The nanobody in these designs covered a patch of a sulfurtransferase from Bacillaceae where short strands, rich in valine and isoleucine, met loops bearing charged and polar side chains. The surface thus offered nonpolar contact, backbone hydrogen bonds and charges of both signs. All structures and verdicts here came from computation, and no affinity was measured.

Target sequence: MNFFCGLAVIILFISIYRRYFPVMGVPRAQHNQANNSAVIVDVRDYTMSSNSPVEGSVDLPVAYLTRQFRDISEKQVHLIVSDKLERNLGVRILQHNGFTVVGYTCMK

Starting nanobody: QVQLQESGGGLEQPGGSLRLSCATSGVTGRIFEMGWYRQAPGKQRELVATFVGGVNIEYADFVEGRFTISRDNAKNTVYLQMNGLRPEDTAVYYCHALIIRGGRYLVNEYWGQGTQVTVSS

Co-folded model of the target and the binder:
């Protein structure tokens, strides 16, 4: 009984940590390579992406990203995010699924 | 081929001013970001100021209102007006652009060669 309670607390802590602490090594821009190509993925919710559209982006809100990352045609991704939480979640989901996040842009 | 050419760097005293210019050529797509990064010796390259998504501007926190980014679309040139210079602003300043080609296609990243800004202590 105490073992399962302790395990549940540890799992909750790990989940909170993975959600709020940034994934290290994702720069604002890729500074070591010239002329790199990446696909732009906008992980903001549809309300924000409709109000401030990024032409040429794949619109994939973070809420749907785990189910629909296959719509991303390239493995190198530049993220459009609205805040640090969206960035951290988007980076974690994409890295788990074999993508490289080469940079991000914060809009609103 | 896309080229970014910086100019306007130099030596200045604390509290002084410099204006950096970045001219673009060879652009065949749409510019999504264009602005300035800097790199001091032994440090990682960091954002200074950039245009994002047309009219939006992002400044790094350390700018503290001292620098102003502007542009002249007729000349395809972006400027960085640097006022209130401090010794910690000493770095190589790089022009940076993200250019989108076609609809849901690739964004390409381009860097200039850099211009040295030195603020004496």
């Amino acid at each position: 009984m105490n073992f399962f309670c302790g395990l549940a607390v540890i799992i909750l802590f790990i989940s909170i940590y993975r959600r709020y602490f940034p994934v290290m090594g994702v720069p604002r821009a890729q500074h070591n390579q010239a002329n790199n190509s990446a696909v732009i993925v906008d992980v903001r919710d549809y309300t924000m992406s409709s109000n401030s559209p990024v032409e040429g982006s794949v619109d994939l809100p973070v809420a749907y990203l785990t189910r629909q990352f296959r719509d991303i045609s390239e493995k190198q991704v530049h993220l459009i995010v609205s805040d640090k939480l969206e960035r951290n979640l988007g980076v974690r989901i994409l890295q788990h699924n074999g993508f490289t996040v080469v940079g991000y842009t914060c809009m609103k | 081929q896309v080229q970014l050419q910086e100019s306007g760097g130099g030596l200045e005293q604390p509290g002084g001013s410099l204006r950096l210019s970045c001219a673009t050529s060879g652009v065949t797509g749409r510019i999504f970001e264009m602005g300035w990064y800097r790199q001091a010796p032994g440090k990682q390259r960091e954002l200074v100021a950039t245009f994002v998504g047309g009219v939006n501007i992002e400044y790094a926190d350390f700018v503290e209102g001292r620098f102003t980014i502007s542009r002249d679309n007729a000349k395809n040139t972006v400027y960085l007006q640097m006022n209130g210079l401090r010794p910690e602003d000493t770095a190589v300043y790089y022009c940076h652009a993200l250019i989108i080609r076609g609809g849901r296609y690739l964004v390409n990243e381009y860097w200039g060669q850099g211009t040295q800004v030195t603020v004496s202590s």

Residues are numbered sequentially along each chain, without an antibody numbering scheme. Every variant was built on the current lead, the best design up to that point, and compared with it.

The first variant combined Thr50 to Arg, His96 to Ala and Leu106 to Ile, and was strongly disfavored by the calculation. In the starting design, Thr50 of CDR2 had grazed the target's Arg28, while in CDR3 His96 had grazed its Ala29 and Leu106 had rested against its Glu74. The variant could not be placed reliably on the target. A new arginine near Arg28 may have caused repulsion, but the three effects could not be separated.

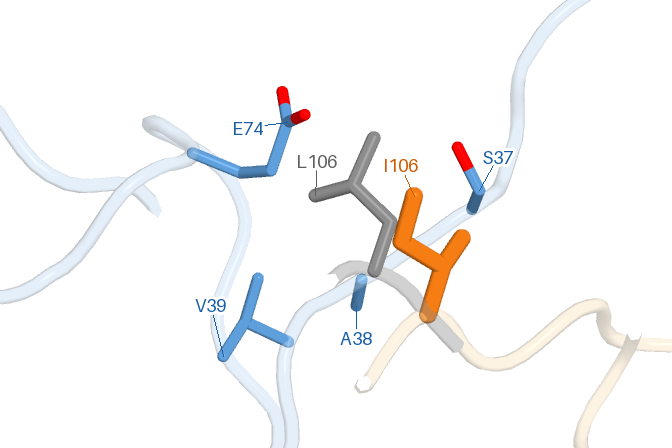
Leu106 to Ile near target Ala38, Val39 and Glu74, with the old side chain in gray, the new one in orange and target residues in blue. Only one of the repeated predictions is pictured each time, with dashes for its possible hydrogen bonds; the description keeps to bonds found in a majority of the models.

Leu106 to Tyr was predicted to be tolerated, with no real gain. The tyrosine kept the contact with target Glu74, reached Val39 and formed hydrogen bonds to Ser73 and Glu74. Meanwhile the binder's Glu109 lost its backbone hydrogen bond to target Asn35. The changes may have offset each other, and leucine stayed.

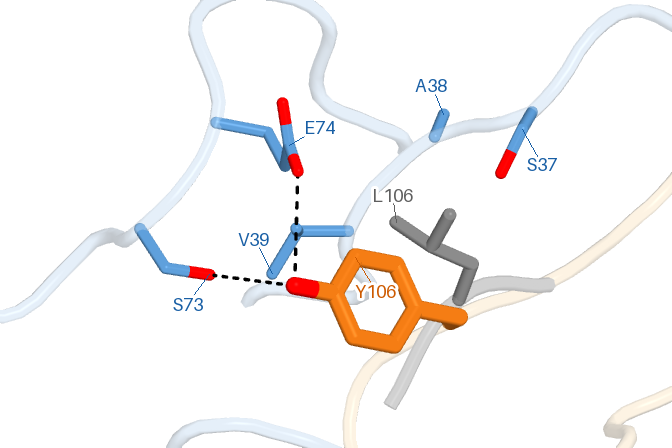
Leu106 to Tyr beside target Val39, Ser73 and Glu74.

Phe32 to His, in CDR1, was predicted to be severely damaging. The phenylalanine had nestled among the target's Val54, Ile80, Thr105 and Met107, and with histidine no dependable binding mode emerged. A smaller, polar ring was probably a poor match for this largely hydrophobic pocket.

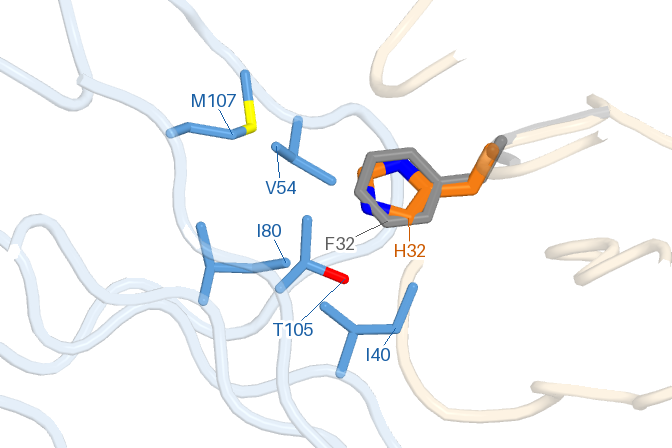
Phe32 to His, laid onto the earlier design's pose, among target Val54, Ile80, Thr105 and Met107.

With Val107 to Asn, in CDR3, the nanobody was expected to be a weaker binder. Valine had lain against target Ala38 and Ile40 while its backbone hydrogen-bonded to that of Ala38. The variant's position was uncertain, plausibly because an amide gives up water and gains little from such nonpolar neighbors.

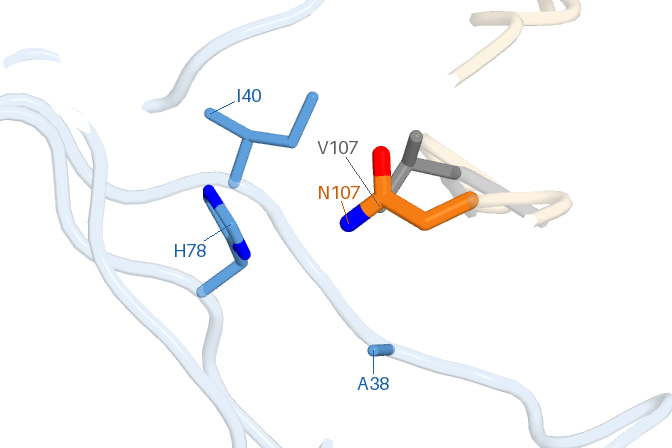
Val107 to Asn near target Ala38, Ile40 and His78.

His96 to Asp was predicted to impair binding. Histidine had made only glancing contact with target Ala29, yet the aspartate variant had no well-defined placement. That faint contact did not explain the loss; the residue may have helped support the base of CDR3.

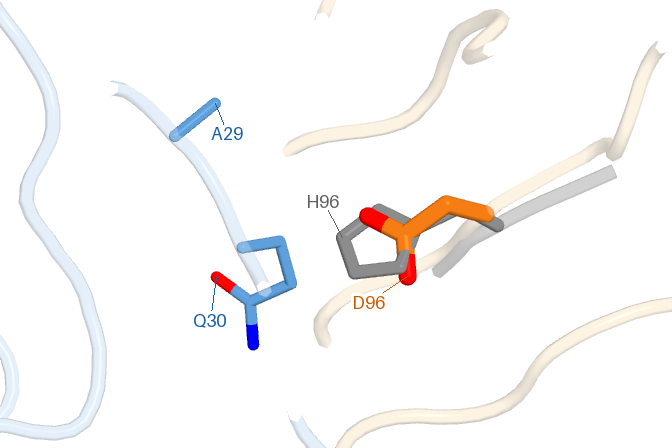
His96 to Asp near target Ala29 and Gln30.

The calculation disfavored Glu33 to Gln. This CDR1 glutamate had formed a salt bridge with the target's Arg28 and a hydrogen bond with its Thr105, and the modelled complex became unreliable without it. Glutamine preserves the size and can still hydrogen-bond, so the negative charge was probably what mattered.

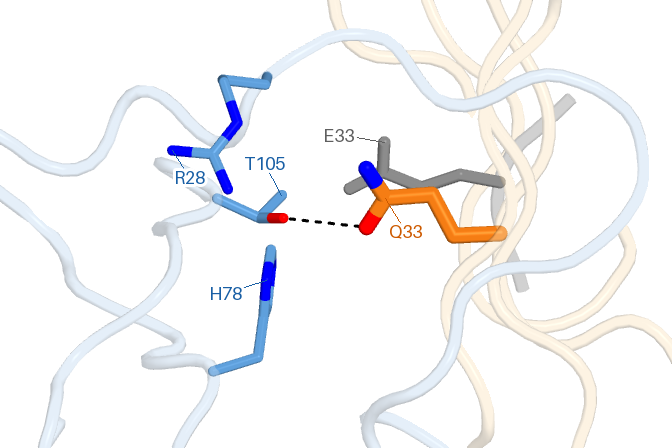
Glu33 to Gln near target Arg28, His78 and Thr105.

Asn56 to Gln, Tyr105 to Lys and Val107 to Leu were together predicted to improve binding. In CDR2, Gln56 settled against target Met107, which asparagine had only skimmed, and in CDR3 Lys105 likewise made fuller contact with target Gly56. Leu107 kept the backbone bond to target Ala38 and the contact with Ile40, while trading side-chain contact with Ala38 for His78. The binder's Glu109 lost its backbone bond to target Asn35. A closer fit may have explained the gain, though no single substitution could be credited. All three were carried forward in the new lead.

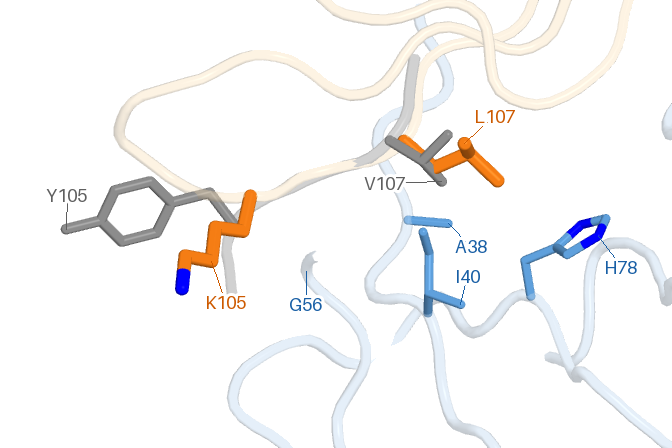
Val107 to Leu and Tyr105 to Lys, with target Ala38, Ile40, Gly56 and His78.

Leu107 to Phe was expected to give a much weaker binder. The ring touched target Ala38, Ile40 and His78, but the backbone hydrogen bond to Ala38 disappeared, as did the bond from the binder's Asn108 to target Ser37. An added contact between framework Tyr37 and target Arg28 did not compensate. The bulkier side chain seemed to have pushed CDR3 out of its hydrogen-bonding position.

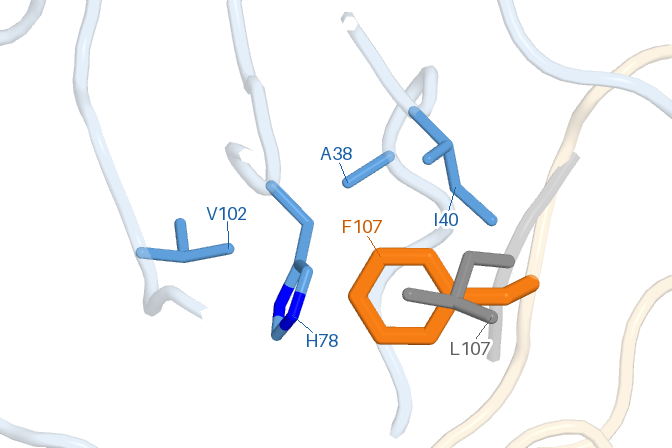
Leu107 to Phe against target Ala38, Ile40 and His78.

Lys105 to Leu was predicted to be damaging. Both side chains lay against target Gly56, so the contacts did not account for the difference. One possibility was that lysine's positive charge suited the neighboring target Glu55.

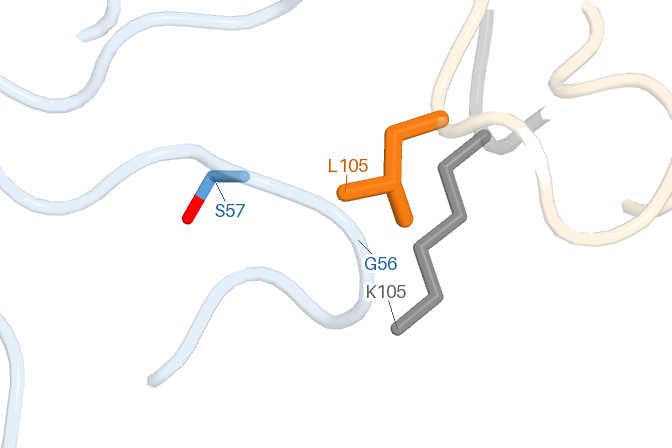
Lys105 to Leu beside target Gly56 and Ser57.

His96 to Leu was disfavored by the calculation. In the current lead, histidine sat against target Ala29, which leucine hardly reached. The binder's Glu33 also lost close contact with target Thr105, although its Tyr37 gained contact with Arg28. Since neither aspartate nor leucine had served as well, histidine's particular shape and polarity may have mattered here.

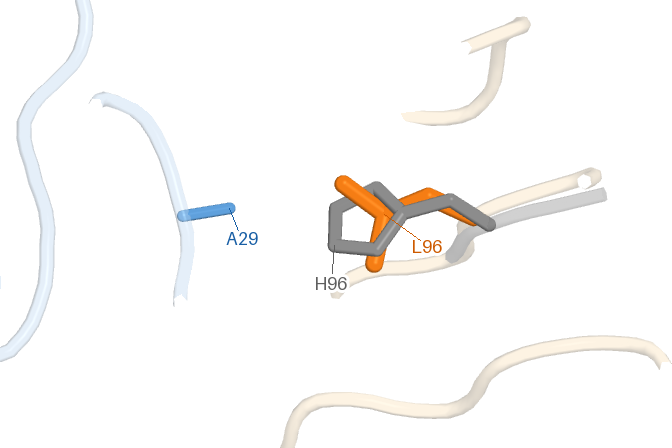
His96 to Leu next to target Ala29.

Glu109 to Gln, in CDR3, was predicted to be advantageous. Glutamine retained the hydrogen bond to the backbone of target Gln30, with less contact against that residue otherwise, and the binder's Tyr37 gained contact with target Arg28. The glutamate had had no salt bridge, so a neutral amide may have made the same bond at a lower cost of shedding water. This variant became the current lead.

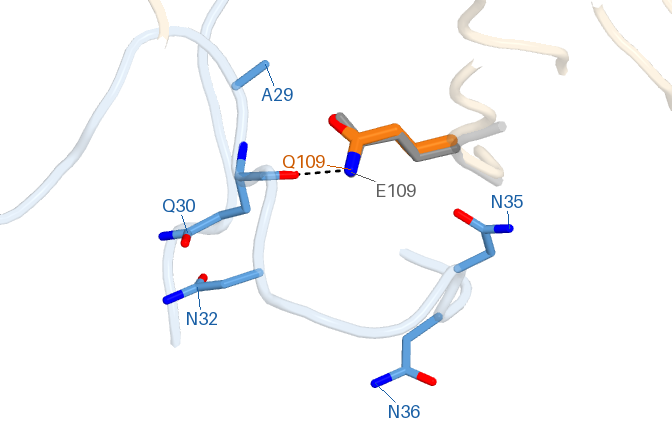
Glu109 to Gln near target Gln30, Asn35 and Asn36.

Combining Glu33 to Asn, Leu98 to Trp and Leu107 to Pro was predicted to impair binding severely, and left no credible pose. Asparagine removed the charge that had paired with target Arg28. Tryptophan added bulk in CDR3 where leucine had only brushed target His78 and Thr105. Proline, lacking a backbone NH, may have disrupted the pairing with target Ala38. Any of these could have contributed.

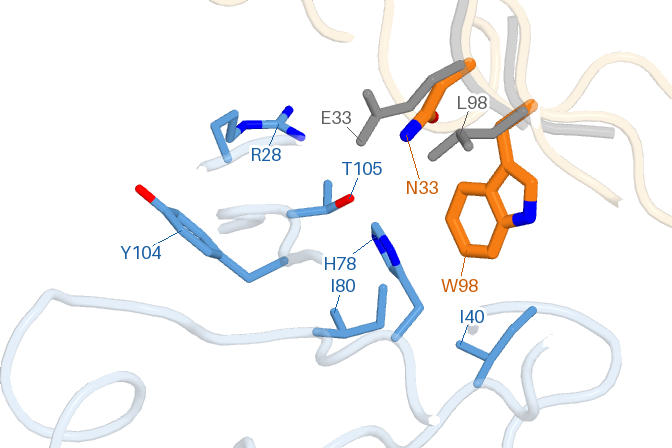
Leu98 to Trp and Glu33 to Asn, laid onto the earlier design's pose, near target Arg28, His78 and Thr105.

The calculation strongly disfavored Thr50 to Lys with Leu107 to Ile and Tyr110 to Gln. Thr50 and Tyr110 had been in marginal contact with target Arg28 and Asn35, respectively, whereas Leu107 had been firmly engaged. The variant found no convincing orientation. As in the first variant, position 50 placed a positive charge near Arg28, a suggestive pattern that was never tested alone.

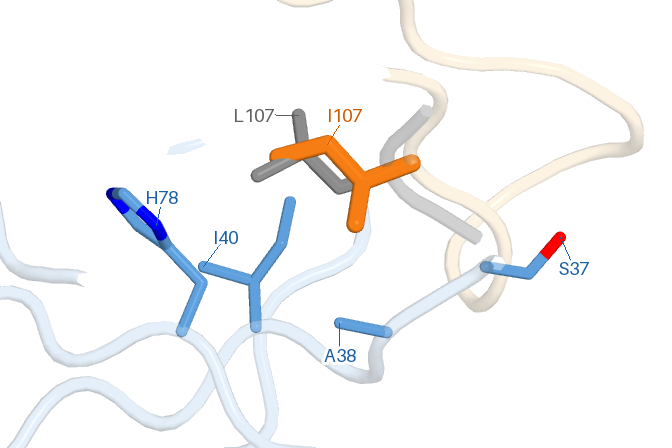
Leu107 to Ile, laid onto the earlier design's pose, near target Ala38, Ile40 and His78.

A variant carrying Arg30 to Tyr, Leu107 to Phe and Gln109 to Lys was expected to be a far weaker binder. It gave up the CDR1 arginine that had paired with target Glu55 and the glutamine that had bonded to target Gln30, and its placement was unresolved. Phe107 had already been very costly alone, so little could be learned about the other two substitutions.

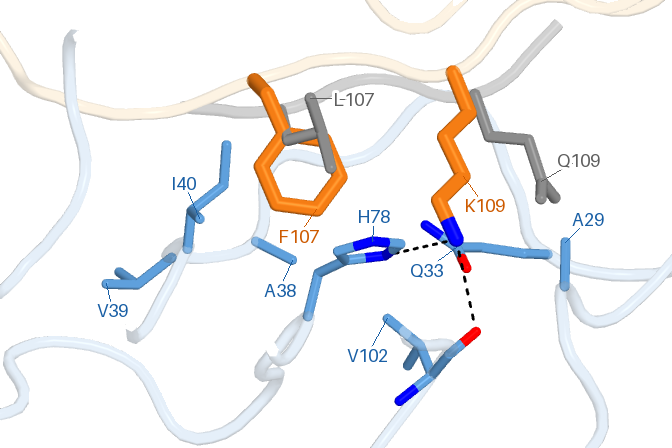
Leu107 to Phe and Gln109 to Lys, with target Ala29, Ala38, Ile40 and His78.

Phe32 to Ile, Val52 to Leu and Leu107 to Glu were jointly predicted to be highly damaging. Of the target pocket that phenylalanine had filled, Ile32 reached only Val54. In CDR2, valine had fitted against target Thr105 and Met107, but Leu52 merely skimmed Arg28, Thr105 and Cys106. Glu107 held no lasting contact, and the binder's Lys105 and Asn108 lost their partners. New contacts from its Leu98 and Ile100 apparently could not offset the erosion of both hydrophobic anchors.

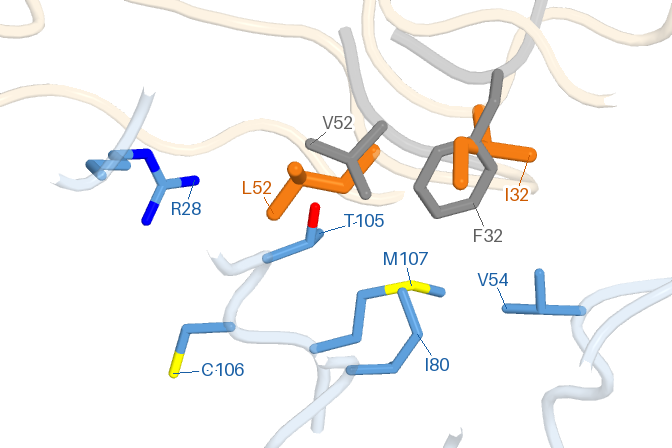
Phe32 to Ile and Val52 to Leu, with target Val54, Ile80, Thr105 and Met107.

Gly103 to Ser was favored by the calculation. Neither residue made persistent contact with the target, but elsewhere in CDR3, Ile100 and Lys105 gained contact with target Glu55, and Leu106 with target Ala38. Serine is less flexible than glycine and may have steadied the loop in a useful shape. It was kept in the current lead.

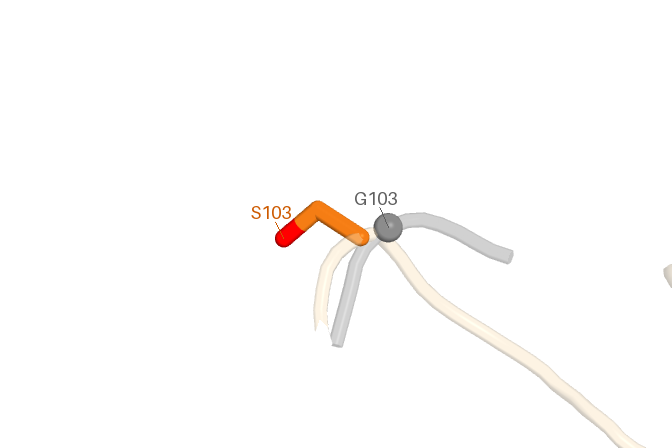
Gly103 to Ser, with no target residue close enough to be drawn.

Arg101 to Glu left predicted binding essentially unchanged. Neither side chain engaged the target consistently, which probably explained why this CDR3 position accepted a charge reversal. Arginine was retained.

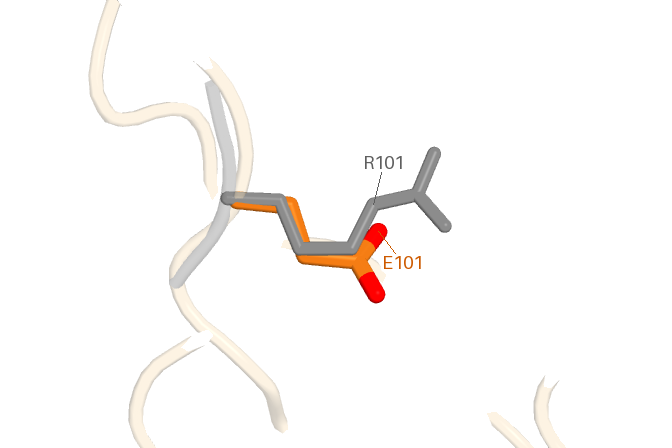
Arg101 to Glu, with no target residue near enough to be shown.

The best design overall carried Asn56 to Gln, Gly103 to Ser, Tyr105 to Lys, Val107 to Leu and Glu109 to Gln. It had a confidently modelled interface and was expected to be a much stronger binder than the starting nanobody.

Final sequence: QVQLQESGGGLEQPGGSLRLSCATSGVTGRIFEMGWYRQAPGKQRELVATFVGGVQIEYADFVEGRFTISRDNAKNTVYLQMNGLRPEDTAVYYCHALIIRGSRKLLNQYWGQGTQVTVSS

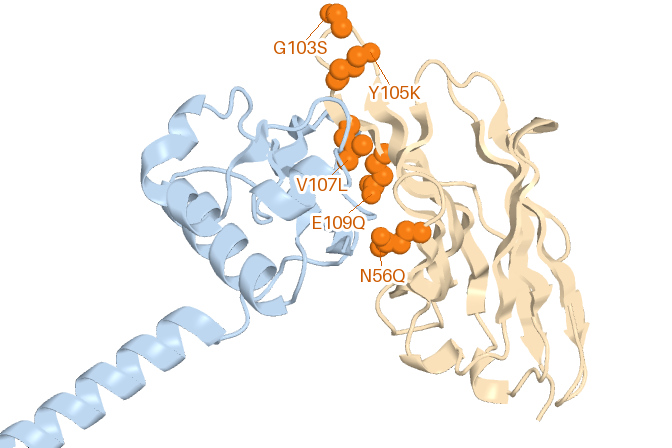
The whole final complex, with the target in pale blue, the binder in pale orange and the side chains that differ from the start as orange spheres.

Against this target, the predictions favored a binder with two hydrophobic anchors. One was Phe32, flanked by Val52, in the pocket of target Val54, Ile80, Thr105 and Met107. The other was a medium aliphatic residue at binder position 107, leucine in the best design, lying against target Ile40 and His78 while preserving the backbone bond to Ala38.

Complementary charges surrounded these anchors in the final model: the binder's Glu33 and Glu58 paired with target Arg28, its Arg30 and Lys105 with Glu55, and its Arg104 with Glu74. Neutral amides supplied hydrogen bonds, from Gln56 to the backbone of target Cys106, Asn108 to target Ser37 and Gln109 to the backbone of target Gln30. The calculations also favored keeping His96 and placing serine at 103, while position 101 and the tyrosine swap at 106 appeared forgiving. They argued against histidine at 32, asparagine or phenylalanine at 107, leucine at 105, loss of the charge at 33 and, more tentatively, a positive charge at 50.